The target is a DUF4265 domain-containing protein from Dyadobacter psychrotolerans.

Target sequence: MNMKDYNVKILFQFHSDIFDEEMVETLWATIVDKSKGLYKLDNIPFYAPLVASDDVVFAEFDQQQQMLTYRKTVEFSGNSTIQVVLMDKSTDINSIRNKFEDLGCVSEKVNDGYFSMEIPALIDYKLIKQNLDELEQNEIIGYAEPCLADQHRTI

Starting nanobody, numbered sequentially along the chain: QVQLQESGGGLVQAGGSLRLSCAASAAISSFFAVGWYRQAPGKERAAAAAAYAGGEIFAADSVKGRFTISRDNAKNTVYLQMNSLKPEDTAVYYCAAIRLGSRTTIYWGQGTQVTVSS

The two are predicted to dock like this:
Amino acid sequence: MNMKDYNVKILFQFHSDIFDEEMVETLWATIVDKSKGLYKLDNIPFYAPLVASDDVVFAEFDQQQQMLTYRKTVEFSGNSTIQVVLMDKSTDINSIRNKFEDLGCVSEKVNDGYFSMEIPALIDYKLIKQNLDELEQNEIIGYAEPCLADQHRTI
Amino acid sequence: QVQLQESGGGLVQAGGSLRLSCAASAAISSFFAVGWYRQAPGKERAAAAAAYAGGEIFAADSVKGRFTISRDNAKNTVYLQMNSLKPEDTAVYYCAAIRLGSRTTIYWGQGTQVTVSS
Repeated sequence: MNMKDYNVKILFQFHSDIFDEEMVETLWATIVDKSKGLYKLDNIPFYAPLVASDDVVFAEFDQQQQMLTYRKTVEFSGNSTIQVVLMDKSTDINSIRNKFEDLGCVSEKVNDGYFSMEIPALIDYKLIKQNLDELEQNEIIGYAEPCLADQHRTI
Repeated sequence: QVQLQESGGGLVQAGGSLRLSCAASAAISSFFAVGWYRQAPGKERAAAAAAYAGGEIFAADSVKGRFTISRDNAKNTVYLQMNSLKPEDTAVYYCAAIRLGSRTTIYWGQGTQVTVSS
């Protein structure tokens, strides 16, 4: 059985402090235990805060949204999520993504100006953050850490 | 330092249209989000519409279908097209630009008055 036969979409509904508005985002997930409503995230979030790829979440069908909807995180994967905006128009965003792939990260590109990045649990975030900070100081990128795993916070 | 300058406000009859412009001193593509807030008399400032770096567009329920946000990266300008205006749309409209960092930074314009007469 291939993994796509078990993939579902989960709707994330969350508050944006910036605009004081509710946002939605859908993420792919694999079924962990359907009878208990447990799913493992199979995407890197672009906007949803405090969640990361491979987290196990509880979700249930929401009558208003007419979708399987996130309720809470049950198990943290140890992965972290970073949001990256390209500030320097002369830089190819894929060159930035490749730099972090060489360091062991994974990313999903939204467009030529924005991507989200997974920092796997076993990767030393110090080196990743040092590279992010250098790029930010040189005004090549802006970045945020909407989800930092505990082991990544000790830097 | 980022500077934002609004223009295009004014007096308009209910049912009419206005287009607000916001000129930025930095590239619009360098922001996580750009948008428009408004503050009606006696009320708190509230978001009306926003455009995110990922391409997502957001509009408050009260303006959905009537207000359209857009941007022209070449001119470093953000627009708010306001159609089917109602008296309750009367407010000072502020351009905002959001930069990612260790703290989210919001840059504000000075505001432009929109007045919709019945």

Every structure and binding outcome here comes from computation, and none is measured.

## Mutant 1: Gly35Arg

Our model estimates that Gly35Arg sharply diminishes binding. The nanobody's Gly35, in CDR1, only grazes target Phe19, and with arginine the complex cannot be reliably modelled. A long, charged side chain probably has no room beside that ring, so the starting design remains the parent sequence.

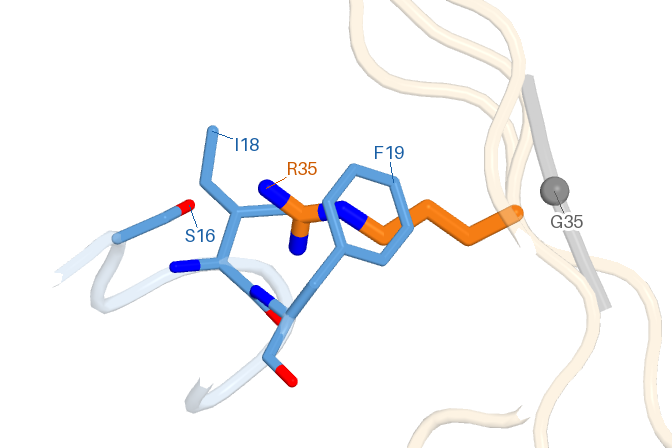
Gly35Arg laid onto the parent pose near target Ile18 and Phe19, with the old side chain gray, the new orange and the target blue. Throughout, dashed lines are the polar contacts of just the one model drawn; the description keeps to bonds found in a majority of the models.

## Mutant 2: Leu100Thr

The Leu100Thr change is predicted to hurt binding badly. This CDR3 leucine rests against target strand residues Gln83, Val85, Gly142, Tyr143 and Ala144, while the threonine mutant finds no convincing placement. Threonine is likely too short and polar for this mostly nonpolar patch.

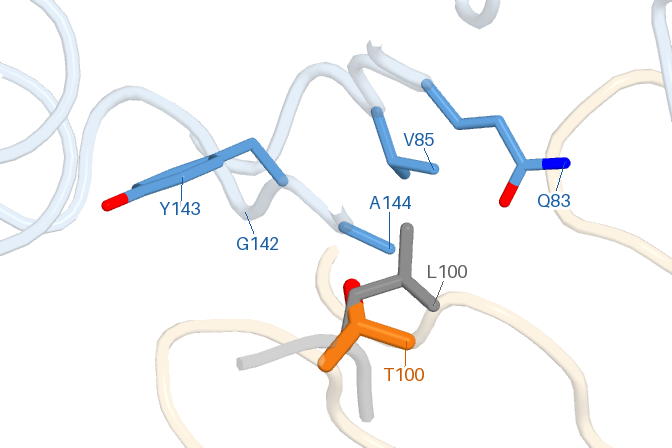
Leu100Thr beside target Val85, Tyr143 and Ala144.

## Mutant 3: Ala53Phe

For Ala53Phe, the computed result is a large binding loss relative to the parent sequence. Ala53 in CDR2 touches target Tyr114, and its backbone hydrogen-bonds to target Asn111. The mutant has no dependable binding mode, which suggests that a ring crowds this close approach.

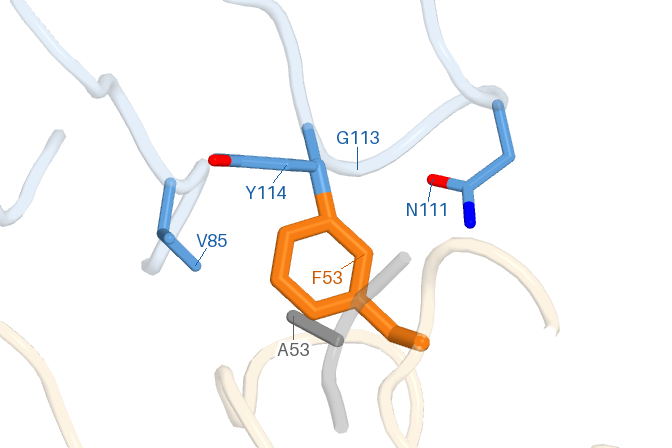
Ala53Phe beside target Asn111 and Tyr114.

## Mutant 4: Gly54Arg

According to the structural model, Gly54Arg greatly decreases binding. Gly54 in CDR2 skims target Tyr47, Val110, Asn111 and Tyr114, and arginine leaves the docking uncertain. The loop may need glycine's small size or its backbone freedom.

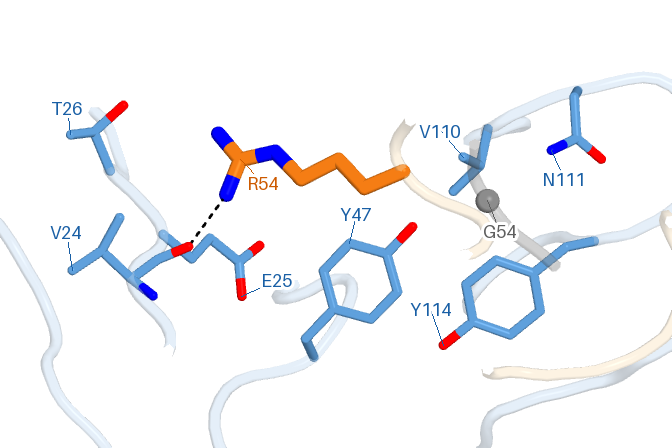
Gly54Arg beside target Tyr47, Val110, Asn111 and Tyr114.

## Mutant 5: Val34Thr

Val34Thr is a probable wash for predicted binding. Both residues only brush target Phe19 from CDR1, so a similarly shaped polar side chain plausibly costs little. Binder Ala27 picks up target Lys89 without evident benefit, and the substitution is not kept.

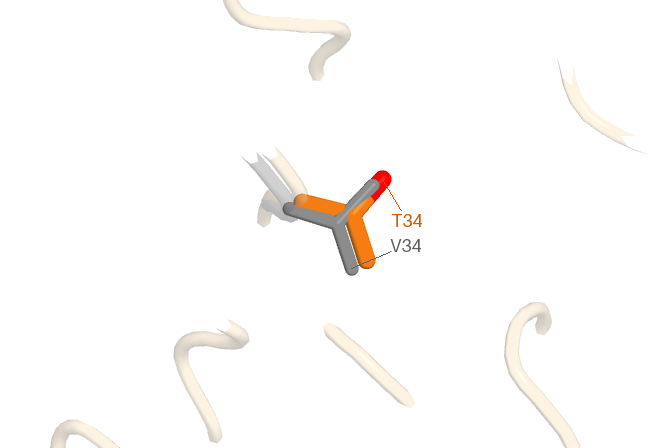
Val34Thr, with no target residue close enough to draw.

## Mutant 6: Glu56Leu

Our model estimates that Glu56Leu boosts binding. The CDR2 glutamate touches and hydrogen-bonds to target Tyr47. Leucine gives up the bond but stays against the ring and also reaches target Met23, while binder Phe32 gains target Gln83. Covering methionine and tyrosine with a nonpolar side chain seems worth more than the hydrogen bond. This mutant becomes the parent sequence.

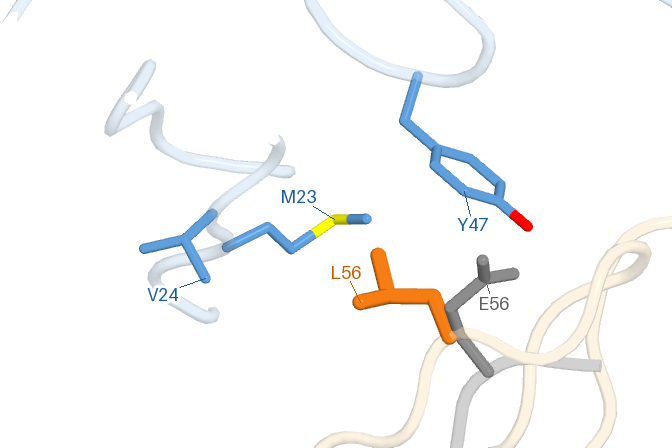
Glu56Leu beside target Met23 and Tyr47.

## Mutant 7: Phe32Tyr

The Phe32Tyr change is predicted to be about neutral for binding. Phe32 in CDR1 nestles among target Ile18, Tyr47, Gln83, Val85 and Tyr114, and tyrosine keeps all but Gln83. The shared ring apparently does the work, and the parent sequence keeps phenylalanine.

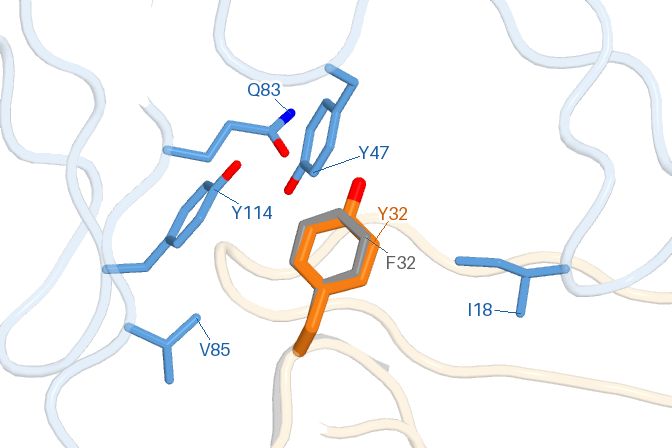
Phe32Tyr among target Ile18, Tyr47, Gln83, Val85 and Tyr114.

## Mutant 8: Ala50Phe

With Ala50Phe, modelled binding shows a loss relative to the parent sequence. Either residue at this CDR2 position meets target Phe19, but in the mutant binder Phe32 loses target Ile18. The extra bulk finds no new partner and may nudge the neighbouring packing apart.

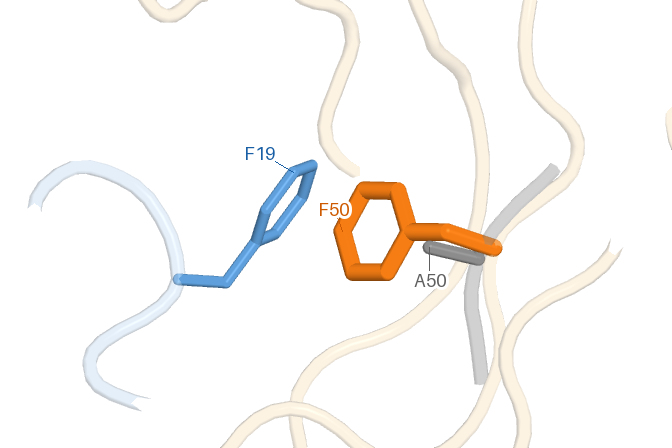
Ala50Phe beside target Phe19.

## Mutant 9: Ala53Pro

According to the structural model, Ala53Pro severely decreases binding. Alanine lies against target Tyr114 in the current parent sequence, whereas proline yields no trustworthy complex. Proline restricts the backbone and removes its amide hydrogen. Together with Ala53Phe, this suggests that the position needs a small residue with an ordinary backbone.

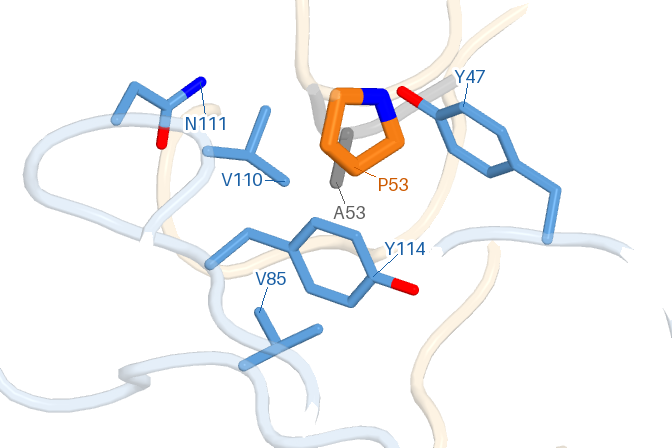
Ala53Pro near target Tyr47, Asn111 and Tyr114.

## Mutant 10: Leu100Asn

Leu100Asn is a probable impairment to predicted binding. Of leucine's target partners, Val85, Gly142, Tyr143 and Ala144, asparagine holds only Ala144, and binder Phe32 loses target Gln83. As with threonine, a polar group appears to be a poor replacement for hydrocarbon here.

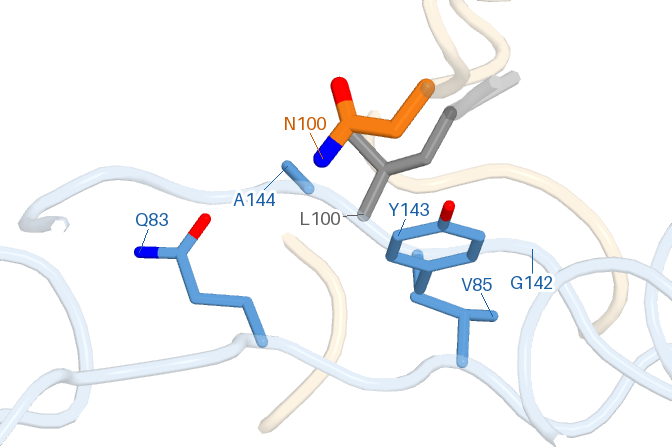
Leu100Asn beside target Val85, Tyr143 and Ala144.

## Mutant 11: Phe31Tyr

Our model estimates that Phe31Tyr diminishes binding. Both CDR1 rings make only glancing contact with target Val85. Binder Ser30 gains a hydrogen bond to the backbone of target Met87 and binder Phe58 gains target Phe19, while binder Phe32 loses target Gln83. These shifts do not explain the decline.

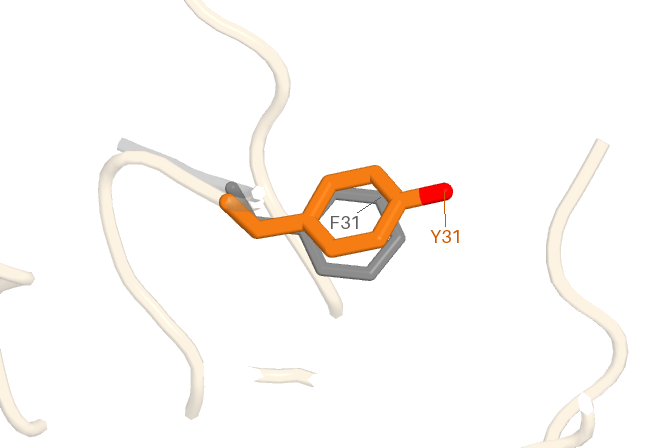
Phe31Tyr, with no target residue near enough to show.

## Mutant 12: Phe32Val

The Phe32Val change is predicted to hurt binding heavily. Phenylalanine bridges target Ile18, Tyr47, Gln83, Val85 and Tyr114, and with valine the model cannot settle on a complex. Valine is hydrophobic, but presumably too short to span these residues.

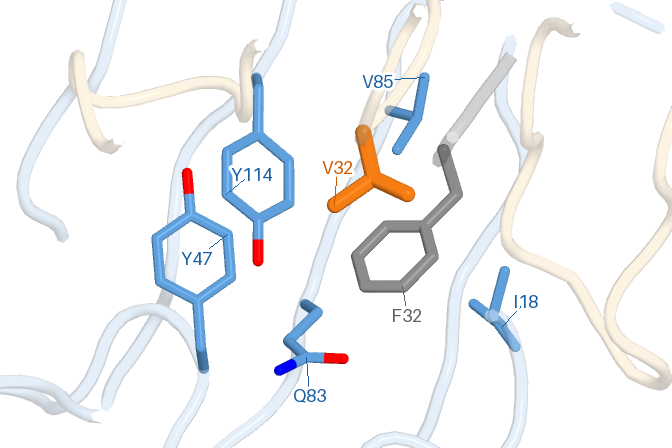
Phe32Val among target Ile18, Tyr47, Gln83, Val85 and Tyr114.

## Mutant 13: Tyr52Gly

For Tyr52Gly, computed binding falls far below that of the parent sequence. Tyr52 in CDR2 hydrogen-bonds to target Glu21 and leans on target Met23 and Tyr47. The glycine mutant has no reliable placement, perhaps because removing the side chain leaves a gap and loosens the loop.

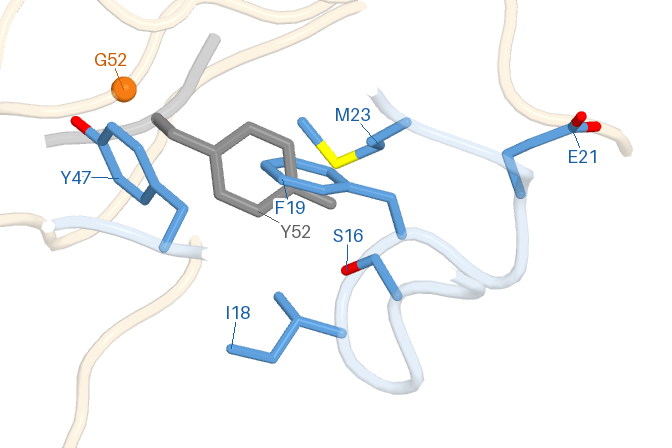
Tyr52Gly near target Phe19, Glu21, Met23 and Tyr47.

## Mutant 14: Tyr52Leu

According to the structural model, Tyr52Leu increases binding. Leucine gives up the hydrogen bond to target Glu21 and the contact with target Met23, instead sitting against target Phe19 and Tyr47. Binder Phe58 also gains target Phe19, although binder Ala33 and Tyr37 lose it and binder Phe32 loses target Gln83.

Read alongside the glycine mutant, this suggests that position 52 needs nonpolar bulk, and that leucine fits between the target's rings better than tyrosine does. The parent sequence now carries Leu52 and Leu56.

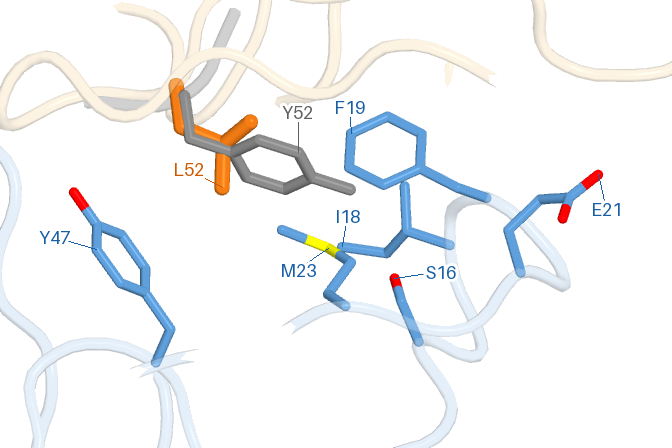
Tyr52Leu near target Phe19, Glu21, Met23 and Tyr47.

## Mutant 15: Phe32Leu

Leu in place of Phe32 is a probable major impairment to predicted binding. Phenylalanine engages target Ile18, Tyr47, Val85 and Tyr114, but leucine loses both tyrosines and scarcely reaches Ile18 and Val85. Binder Ile98 gains target Phe19, which does not compensate. Even a sizeable aliphatic residue seems unable to replace the flat ring.

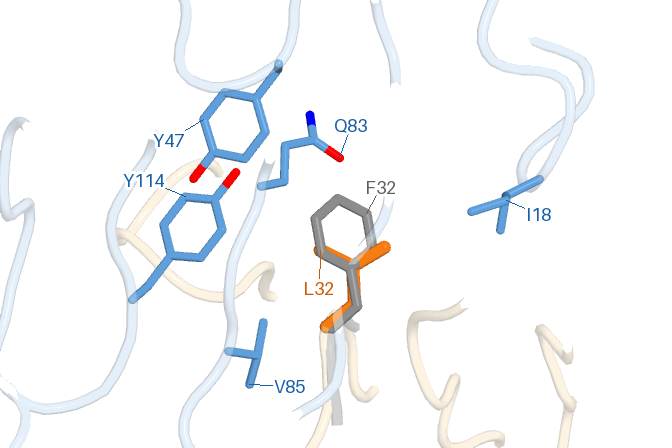
Phe32Leu among target Ile18, Tyr47, Val85 and Tyr114.

## Mutant 16: Phe32Val

Our model estimates that Phe32Val, now in the Leu52 background, again greatly diminishes binding. No credible complex replaces the one in which phenylalanine meets target Ile18, Tyr47, Val85 and Tyr114. The apparent need for a ring survives the change in CDR2.

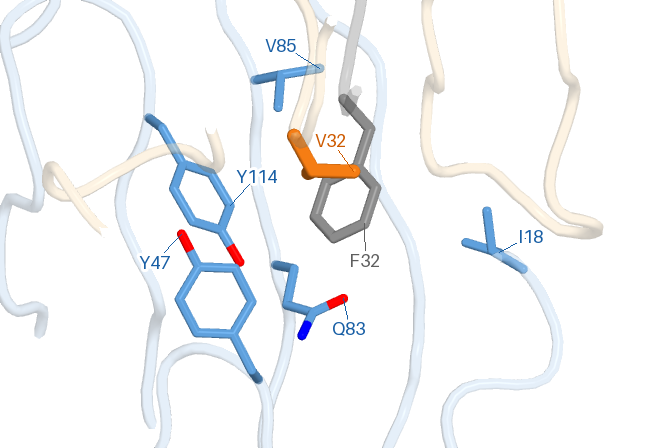
Phe32Val in the Leu52 background, among target Ile18, Tyr47, Val85 and Tyr114.

## Mutant 17: Gly54Tyr

The Gly54Tyr change is expected to hurt binding severely. Glycine lightly touches target Tyr47, Val110, Asn111 and Tyr114, and tyrosine leaves the binding mode unresolved. Since neutral tyrosine fares like arginine, size or backbone geometry is a likelier cause than charge.

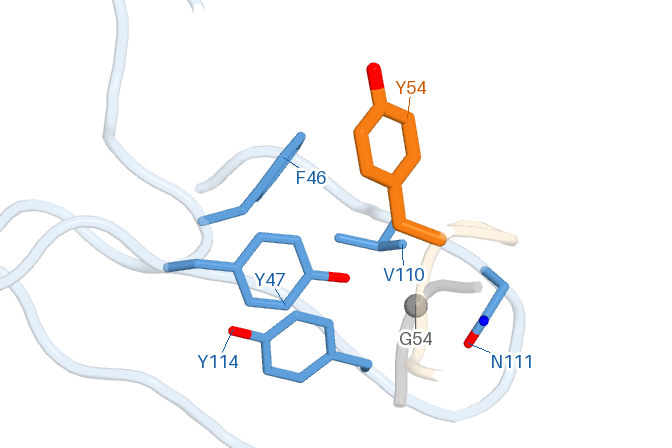
Gly54Tyr beside target Tyr47, Val110, Asn111 and Tyr114.

## Mutant 18: Leu100Ile

For Leu100Ile, predicted binding is roughly at parity with the parent sequence. Isoleucine preserves leucine's contacts with target Val85, Gly142, Tyr143 and Ala144. Size and hydrophobicity seem to matter more here than branching, and leucine stays.

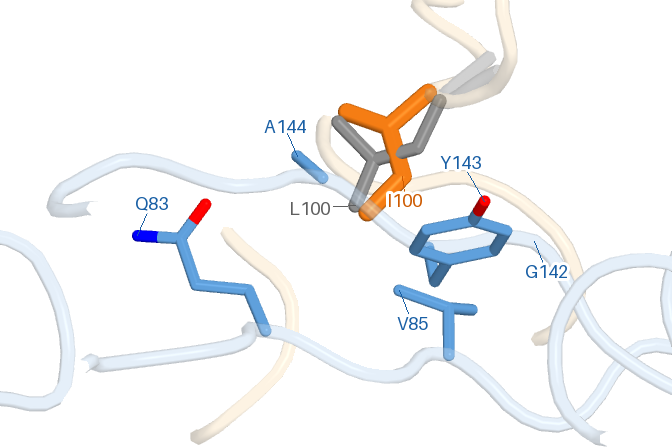
Leu100Ile beside target Val85, Gly142, Tyr143 and Ala144.

## What the predictions favor

The best design overall carries Glu56Leu and Tyr52Leu. Its interface is modelled with confidence, and its predicted binding is far better than that of the starting nanobody.

Final sequence: QVQLQESGGGLVQAGGSLRLSCAASAAISSFFAVGWYRQAPGKERAAAAAALAGGLIFAADSVKGRFTISRDNAKNTVYLQMNSLKPEDTAVYYCAAIRLGSRTTIYWGQGTQVTVSS

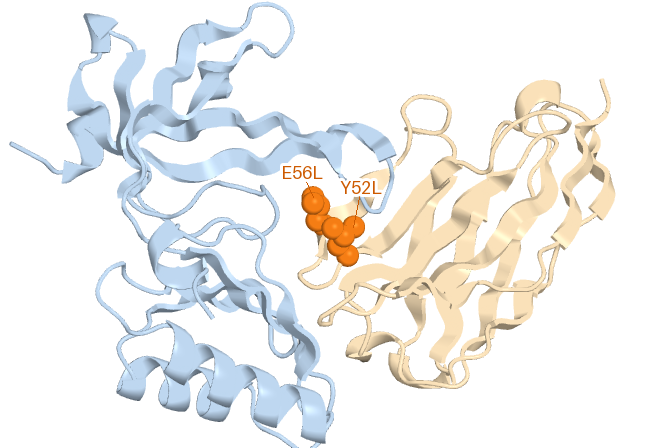
The final complex, with the target pale blue, the binder pale orange and the substituted side chains as orange spheres.

The predictions favor nonpolar side chains sized to each part of this target. Binder position 32 wants phenylalanine or tyrosine against target Ile18, Tyr47, Val85 and Tyr114. Position 100 wants leucine or isoleucine over target Val85 and Gly142 to Ala144. Leucines at binder positions 52 and 56 cover target Phe19, Met23 and Tyr47, and each is preferred to a hydrogen-bonding predecessor.

The final model also has hydrogen bonds from binder Tyr37 to the backbone of target Ile18, from the binder's Ala53 backbone to target Tyr47, and between the backbones of binder Gly101 and target Tyr143.

On the binder, the predictions favor keeping Gly35, Ala50, Ala53 and Gly54 small and leaving Phe31 alone. They argue against aliphatic residues at 32, glycine at 52, proline at 53 and polar residues at 100.